The target was an HMA domain-containing protein from Betaproteobacteria: MPETIFHIPTMRTQDDADAVMFELQDLPCVNQADVHLAEQTAWISHTAMIAPEDLAAALAEAGYEARVQGA

The starting binder was an antibody Fv: VH: EVQLVQSGAEVKKPGESLKISCKGSGYDFDRSRIGWVRQMPGKGLEWMGLIRSGRGTAEYSPSFQGQVTISADKSITTAYLQWSSLKASDTAMYYCARADFKNTNIYDSWGQGTLVTVSS VL: DIVMTQTPLSSPVTLGQPASISCRSSQSLLTLRGINLLSWLQQRPGQPPRLLIYEASNRASGVPDRFSGSGAGTDFTLKISRVEAEDVGVYYCMQTYDIRATFGGGTKVEIK

Folding the sequences together gives this model.
């Protein structure tokens, strides 16, 4: 299962973390997501049918800029 | 406090349509997933698919893709499993199960089951 | 699809004695976060499945501590330290590592 890690510098509060988590979890082809507020990171388990850039685009539409981290 | 209440048992003939329901309460339905599981008489559990209650998008097991429709109605916090044309081999117990958006890989609540009997 | 293989198929156990159930997956269930996406379910006769263990080793709410899960990667074990009459039923492992979840074939625990 492909896994992607983002850095999300605009995710600063627990409300931001919950919003990011929900947006990712509700996307088609996403299996699981988890966020770490202190590090401003999100981990996503997903199929190859959704690319990391598609995940980032969905977060951008929700107001969160995401950049792929080296994992 | 999380509850999933399924619709009652069904007795049907081959070729008939059917839609069974799973009503959730005690949690935020829109921020959840509902999975459907089949158990044929005397057999094990088979995962059929899920619905993402927020967007209303479904995922299917390959064995069930095109065989059933999984859907949800957020206004009444209800998920559905639907056949357009039943076969005798659809005779089984059907369970729904819930995962919260914070732990979508953990099915922590299960419905009581709906027995579907299809006989000619 | 990830194939889940359970052994034994049936486990008759003397009341008060331990039971051990094995589950093997066709591929690793370990994520980059170090979490194994494996659950154990209990199905008592005539009842729906019930979550016992999640993420390989965490007991679900209300599950007695005589139930424990262990293992990683491809090999997982559910143990019941002292089987009680209420533990009779069928136990399933379930992977949610892939978006298309799959179950093991089940293990029937019964009192002999």
């Amino acid at each position: 299962m492909p896994e992607t890690i983002f850095h999300i510098p605009t995710m600063r509060t627990q409300d931001d973390a919950d919003a990011v988590m929900f947006e990712l979890q509700d996307l088609p082809c996403v299996n699981q997501a988890d966020v770490h507020l202190a590090e401003q990171t999100a981990w996503i388990s997903h199929t190859a049918m959704i690319a990391p850039e598609d995940l980032a685009a969905a977060l951008a539409e929700a107001g969160y800029e995401a950049r792929v981290q080296g994992a | 406090e999380v509850q999933l209440v399924q619709s009652g048992a069904e007795v049907k003939k081959p070729g008939e349509s059917l839609k069974i329901s799973c009503k959730g309460s005690g949690y935020d339905f829109d921020r959840s997933r509902i999975g459907w599981v089949r158990q044929m008489p005397g057999k094990g559990l088979e995962w059929m698919g899920l619905i993402r209650s927020g967007r209303g998008t479904a995922e299917y097991s390959p064995s069930f893709q095109g065989q059933v429709t999984i859907s949800a109605d957020k206004s009444i916090t209800t998920a559905y499993l639907q056949w357009s044309s039943l076969k005798a081999s659809d005779t089984a117990m059907y369970y729904c199960a819930r995962a919260d958006f914070k732990n979508t890989n953990i099915y922590d609540s299960w419905g009581q089951g709906t027995l579907v009997t299809v006989s000619s | 699809d990830i194939v889940m293989t359970q052994t034994p198929l049936s486990s008759p156990v003397t009341l008060g004695q331990p039971a051990s159930i094995s589950c093997r997956s066709s591929q690793s269930l370990l994520t980059l976060r170090g979490i194994n996406l494996l659950s154990w379910l209990q199905q008592r006769p005539g009842q729906p499945p019930r979550l016992l263990i999640y993420e390989a080793s965490n007991r679900a709410s209300g599950v007695p501590d005589r139930f424990s899960g262990s293992g990683a990667g491809t090999d997982f074990t559910l143990k019941i330290s002292r089987v009680e009459a209420e533990d009779v039923g069928v136990y399933y492992c379930m992977q949610t590592y892939d978006i298309r979840a799959t179950f093991g074939g089940g293990t029937k625990v019964e009192i002999k």

The site ran from a target helix bearing Asp18, Phe22 and Asp26, through the Leu27–Val30 loop, onto strands carrying Asn31, Gln32 and Trp43. Binder residues are marked heavy or light and numbered sequentially along each chain; unmarked residues belong to the target. All structures were predicted, and every binding outcome was computed from them rather than measured. Each mutant was compared with the parent sequence, the best design up to that point.

## Heavy T104A/N105T

Heavy Thr104 hydrogen-bonded to Gln25 and the Asn31 backbone, and heavy Asn105 to Gln32. Replacing both gave a predicted gain, and the mutant became the parent sequence. Heavy Ala104 simply rested against Gln25, while heavy Thr105 still bonded to Gln32 and also touched Asn31. The branched threonine may have fitted the strand better, although neither replacement was tested alone.

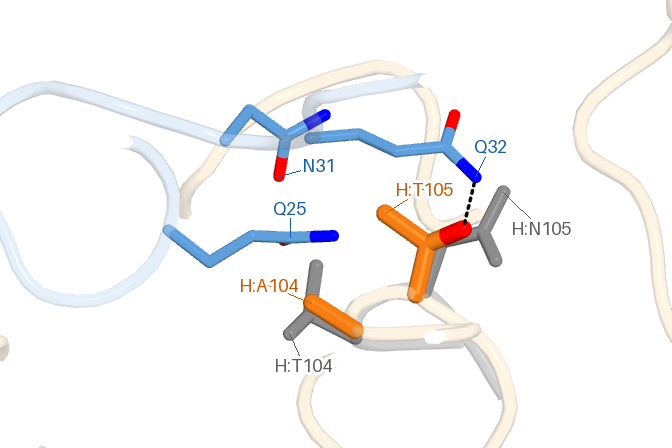
Heavy T104A/N105T beside Gln25, Asn31 and Gln32, with old side chains gray, new ones orange and target residues blue. Each close-up shows one of several predicted models, with close polar atoms joined by dashes; the discussion ignores those that don't recur across predictions.

## Heavy R33W/R55N

Heavy Arg33 hydrogen-bonded to the backbone of Gln25, Val30 and Asn31, while heavy Arg55 formed a salt bridge with Asp26 and lay against Leu27. The mutant was predicted to bind far more weakly. It could not be placed reliably on the target, but neither new side chain offered arginine's charge or its several hydrogen-bond donors, a plausible cause.

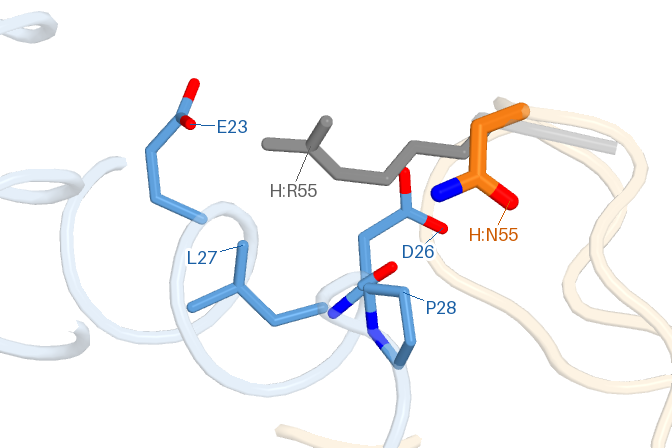
Heavy R55N laid onto the parent pose, near Glu23, Asp26 and Leu27.

## Heavy R31M/R33L

Hydrophobic residues replaced heavy Arg31, which leaned on Phe22, and the backbone-binding heavy Arg33. Predicted affinity was much lower, and no dependable pose emerged. Leucine's inability to hydrogen-bond through its side chain may have mattered, though the methionine could also have contributed.

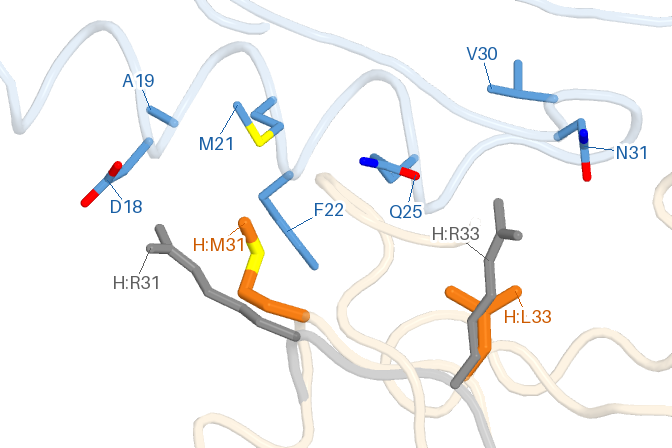
Heavy R31M/R33L laid onto the parent pose, near Phe22, Gln25, Val30 and Asn31.

## Heavy R52Y/T57I

Heavy Arg52 lay along Asp26, Leu27 and Pro28 and bonded to the backbone of Leu27 and Val30; heavy Thr57 only grazed Asp26 and Pro28. A large predicted loss followed. Heavy Ile57 packed against Pro28, and heavy Tyr52 kept the Val30 bond but lost Leu27. A single hydroxyl probably could not span the loop as the guanidinium group had.

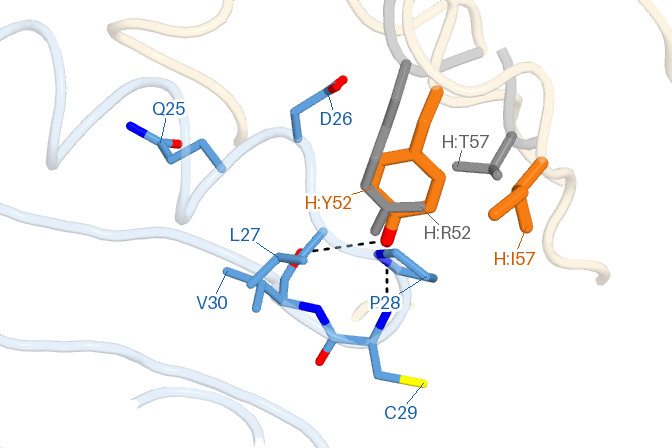
Heavy R52Y/T57I beside the target segment from Gln25 to Val30.

## Heavy R33I/F101H

Heavy Phe101 sat against Asp18, Met21 and Phe22 and made a backbone hydrogen bond to Gln25, a residue also held by heavy Arg33. This mutant had lower predicted affinity. The pose shifted, leaving heavy Ile33 and His101 in only marginal contact. Losing both the arginine's bonds and the phenyl ring's hydrophobic packing may have let the binder slip.

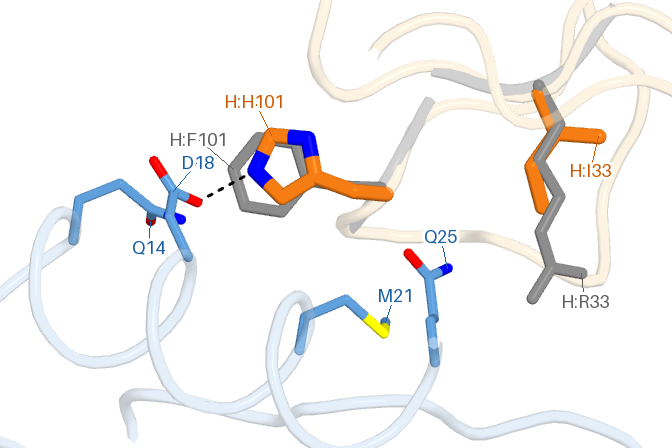
Heavy R33I/F101H near Asp18, Met21 and Gln25, with the old binder laid onto the new pose.

## Light T31R/L32S

Light Thr31 touched Trp43, and light Leu32 met Glu3 through packing and a backbone hydrogen bond. The pair of replacements produced a predicted loss. Light Arg31 added a bond to Gln32 and a salt bridge with Asp34, but light Ser32 let go of Glu3. The new polar contacts apparently did not make up for the leucine.

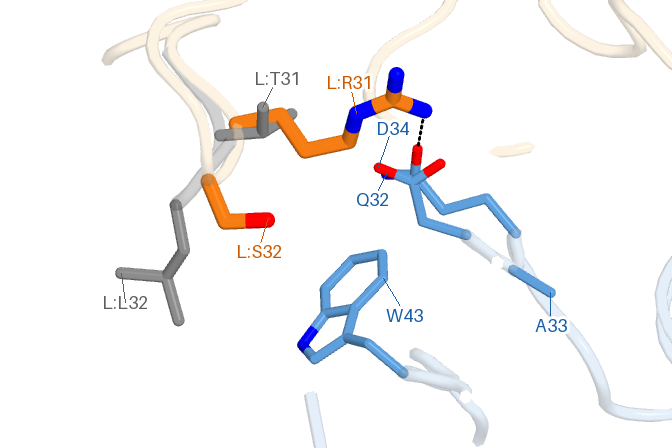
Light T31R/L32S near Gln32, Asp34 and Trp43, with the old binder laid onto the new pose.

## Heavy T105Q and light I99T

Heavy Thr105 hydrogen-bonded to Gln32, while light Ile99 nestled among Cys29, Asn31 and Thr47. The mutant was predicted to bind more weakly. Heavy Gln105 retained the packing but not the bond, and the smaller, more polar light Thr99 reached only Asn31. Either deficit could have been responsible.

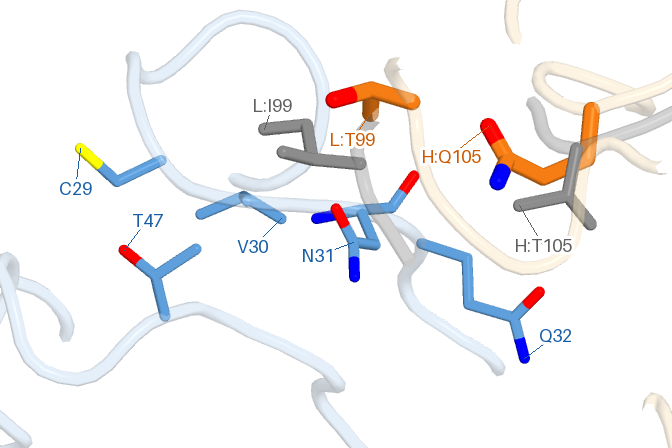
Heavy T105Q and light I99T with Cys29, Asn31, Gln32 and Thr47.

## Heavy D30T and light R33I

Heavy Asp30 scarcely reached Phe22, whereas light Arg33 bonded to His36 and lay against Trp43. Predicted affinity was higher, and both replacements were carried forward. Light Ile33 packed against Asp34 and Trp43, heavy Thr30 stayed peripheral, and the heavy Ala104 backbone gained a bond to Gln32. A compact hydrophobic residue may have suited the indole ring, although removing a negative charge near the acidic helix could also have helped.

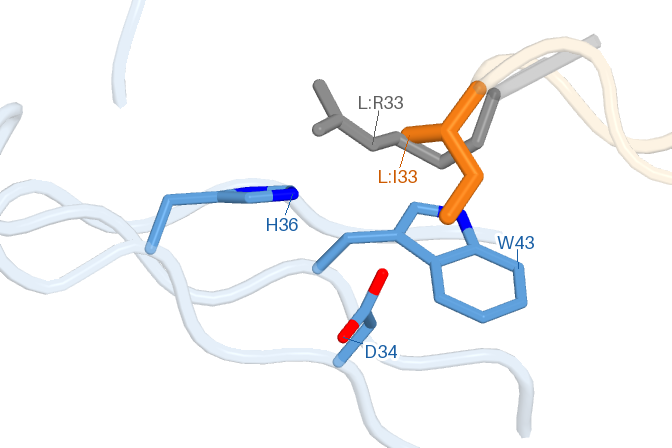
Light R33I with Asp34, His36 and Trp43.

## Heavy A58T and light L37M

Heavy Ala58 had no consistent target contact, and light Leu37 just brushed Asn31. Predicted to bind more tightly, this mutant became the parent sequence. Light Met37 now packed against Gln32, perhaps because it was longer and more flexible. Heavy Thr58 made no lasting contact, but neighbouring heavy Thr57 settled onto Pro28, so an indirect contribution remained possible.

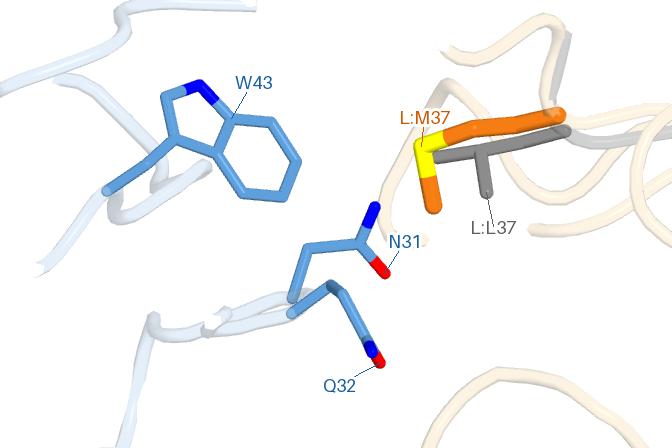
Light L37M with Asn31, Gln32 and Trp43.

## Heavy R52K/N103I

Heavy Arg52 bridged the backbone of Leu27 and Val30, and heavy Asn103 lay just within reach of Gln32. The result was a predicted loss. Heavy Ile103 remained marginal. Heavy Lys52 kept both bonds and added one to Gln25, but no longer packed against Leu27 or Pro28, and heavy Arg55 lost its salt bridge with Glu23. This suggested that arginine's flat shape mattered as well as its charge.

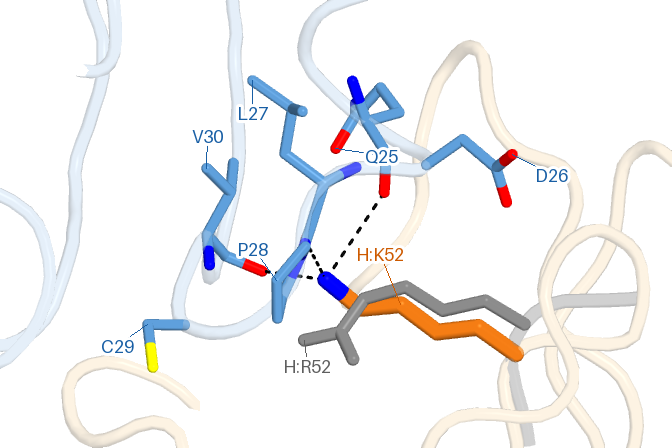
Heavy R52K beside the target segment from Gln25 to Val30.

## Heavy R31N/K102N

Heavy Arg31 contacted Phe22, while heavy Lys102 formed a salt bridge with Asp18 and touched Met21. Predicted affinity was essentially unchanged, and the parent sequence was retained. Both asparagines rested on Phe22, and heavy Phe101 exchanged packing on Asp18 and Met21 for Gln25 and Asp26. The lost salt bridge was perhaps worth little, or was offset by this rearrangement.

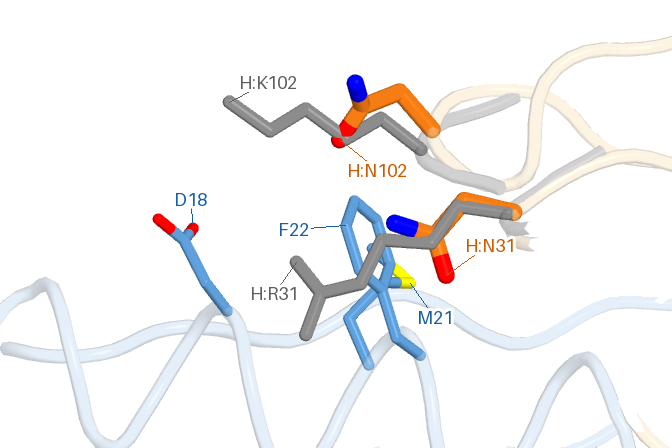
Heavy R31N/K102N with Asp18, Met21 and Phe22.

## Heavy R52Y/G54R

Heavy Arg52 held the target loop, and the heavy Gly54 backbone bonded to Asp26. Their replacement lowered predicted affinity. Heavy Arg54 reached Phe22 and formed a salt bridge with Asp26, but heavy Tyr52 lost Leu27 and Pro28, and heavy Arg55 lost Glu23 and Leu27. The added charge pair probably compensated only in part.

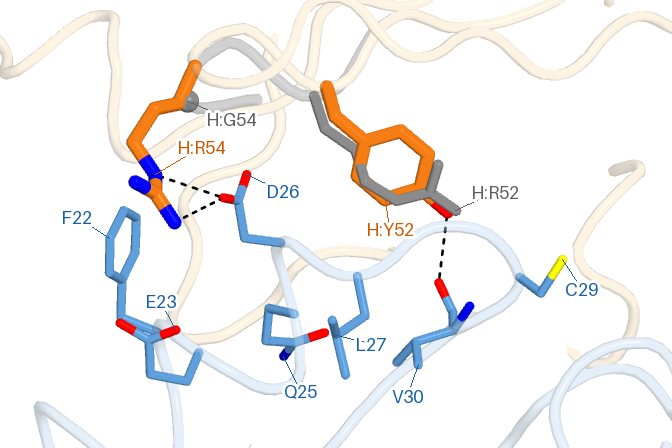
Heavy R52Y/G54R with Phe22, Glu23, Asp26, Leu27 and Val30.

## Heavy R52Y/R55S

Alongside the loop-binding heavy Arg52, heavy Arg55 formed salt bridges with Glu23 and Asp26. Replacing the two brought a large predicted loss. Heavy Tyr52 held only Asp26 and Val30, heavy Ser55 kept just its backbone bond to Asp26, and heavy Glu59 released Cys29. Removing two positive charges from this acidic patch was a likely cause.

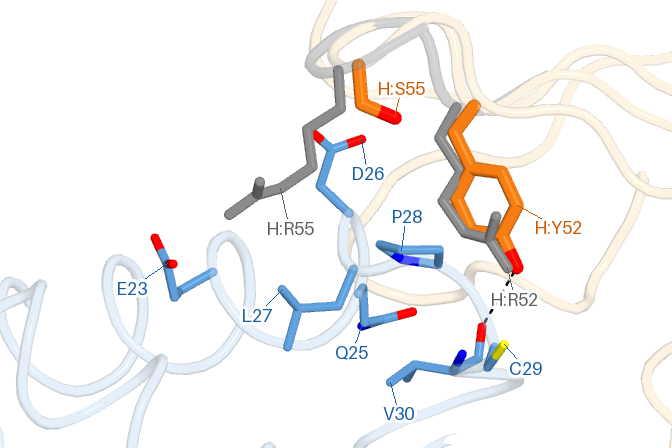
Heavy R52Y/R55S with Glu23, Asp26, Cys29 and Val30.

## Heavy R52Y and light L32R

Heavy Arg52 gripped the Leu27–Val30 loop, and light Leu32 contacted Glu3. The mutant was predicted to bind much more weakly. Light Arg32 preserved the Glu3 contacts and added a hydrogen bond, whereas heavy Tyr52 again lost Leu27 and Pro28, and heavy Gly54 and Glu59 lost their bonds. Every mutant carrying this tyrosine fared worse, which implicated it without isolating it.

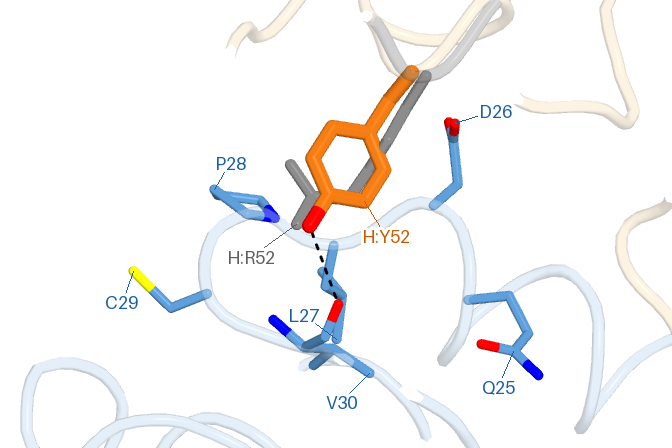
Heavy R52Y with Asp26, Leu27, Pro28 and Val30.

## Heavy R55Y/T57W

Heavy Arg55 paired with Glu23 and Asp26, and heavy Thr57 rested on Pro28. With aromatic residues at both positions, predicted affinity was lower. Heavy Trp57 still met Pro28, but heavy Tyr55 retained only its backbone bond to Asp26, and heavy Arg52 lost Pro28. The missing salt bridges probably contributed, possibly along with crowding by the tryptophan.

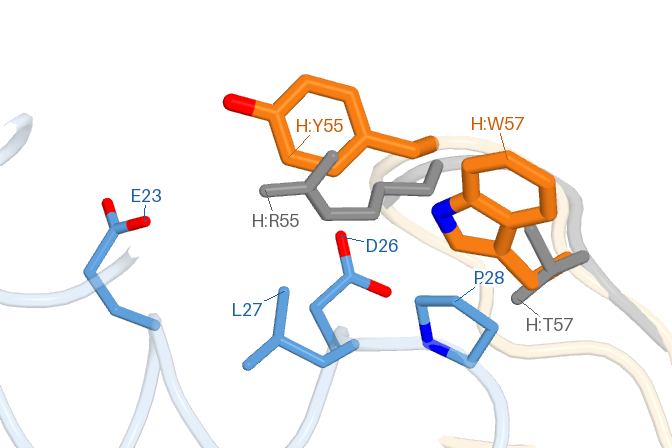
Heavy R55Y/T57W with Glu23, Asp26, Leu27 and Pro28.

## The resulting interface

The best design overall combined heavy D30T/A58T/T104A/N105T with light R33I/L37M and was predicted to bind far more tightly than the starting Fv.

Its sequence was: VH: EVQLVQSGAEVKKPGESLKISCKGSGYDFTRSRIGWVRQMPGKGLEWMGLIRSGRGTTEYSPSFQGQVTISADKSITTAYLQWSSLKASDTAMYYCARADFKNATIYDSWGQGTLVTVSS VL: DIVMTQTPLSSPVTLGQPASISCRSSQSLLTLIGINMLSWLQQRPGQPPRLLIYEASNRASGVPDRFSGSGAGTDFTLKISRVEAEDVGVYYCMQTYDIRATFGGGTKVEIK

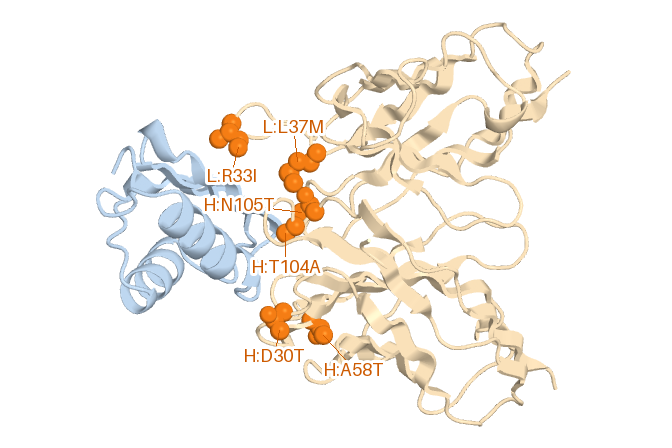
The final complex, with the target pale blue, the binder pale orange and side chains differing from the start as orange spheres.

Because replacements came in pairs, the preferences of single positions remained inferences. The predictions chiefly favored three arginines around the acidic helix and adjoining loop: heavy Arg33 and Arg52 to hydrogen-bond to the target backbone, and heavy Arg55 to pair with Glu23 and Asp26. Around them, they favored aromatic heavy Phe101 against Met21 and Phe22, small heavy Ala104 and Thr105 near Gln25 and Gln32, and hydrophobic light Leu32, Ile33, Met37 and Ile99 along the strands and nearby loops.

Heavy Arg31 and Lys102 tolerated joint replacement by asparagine. The predictions disfavored mutants that gave up any of the three central arginines, even for lysine at heavy position 52, and those with smaller polar residues at heavy position 101 or light positions 32 and 99. Nor did they reward new salt bridges that came at the expense of existing packing and backbone hydrogen bonds.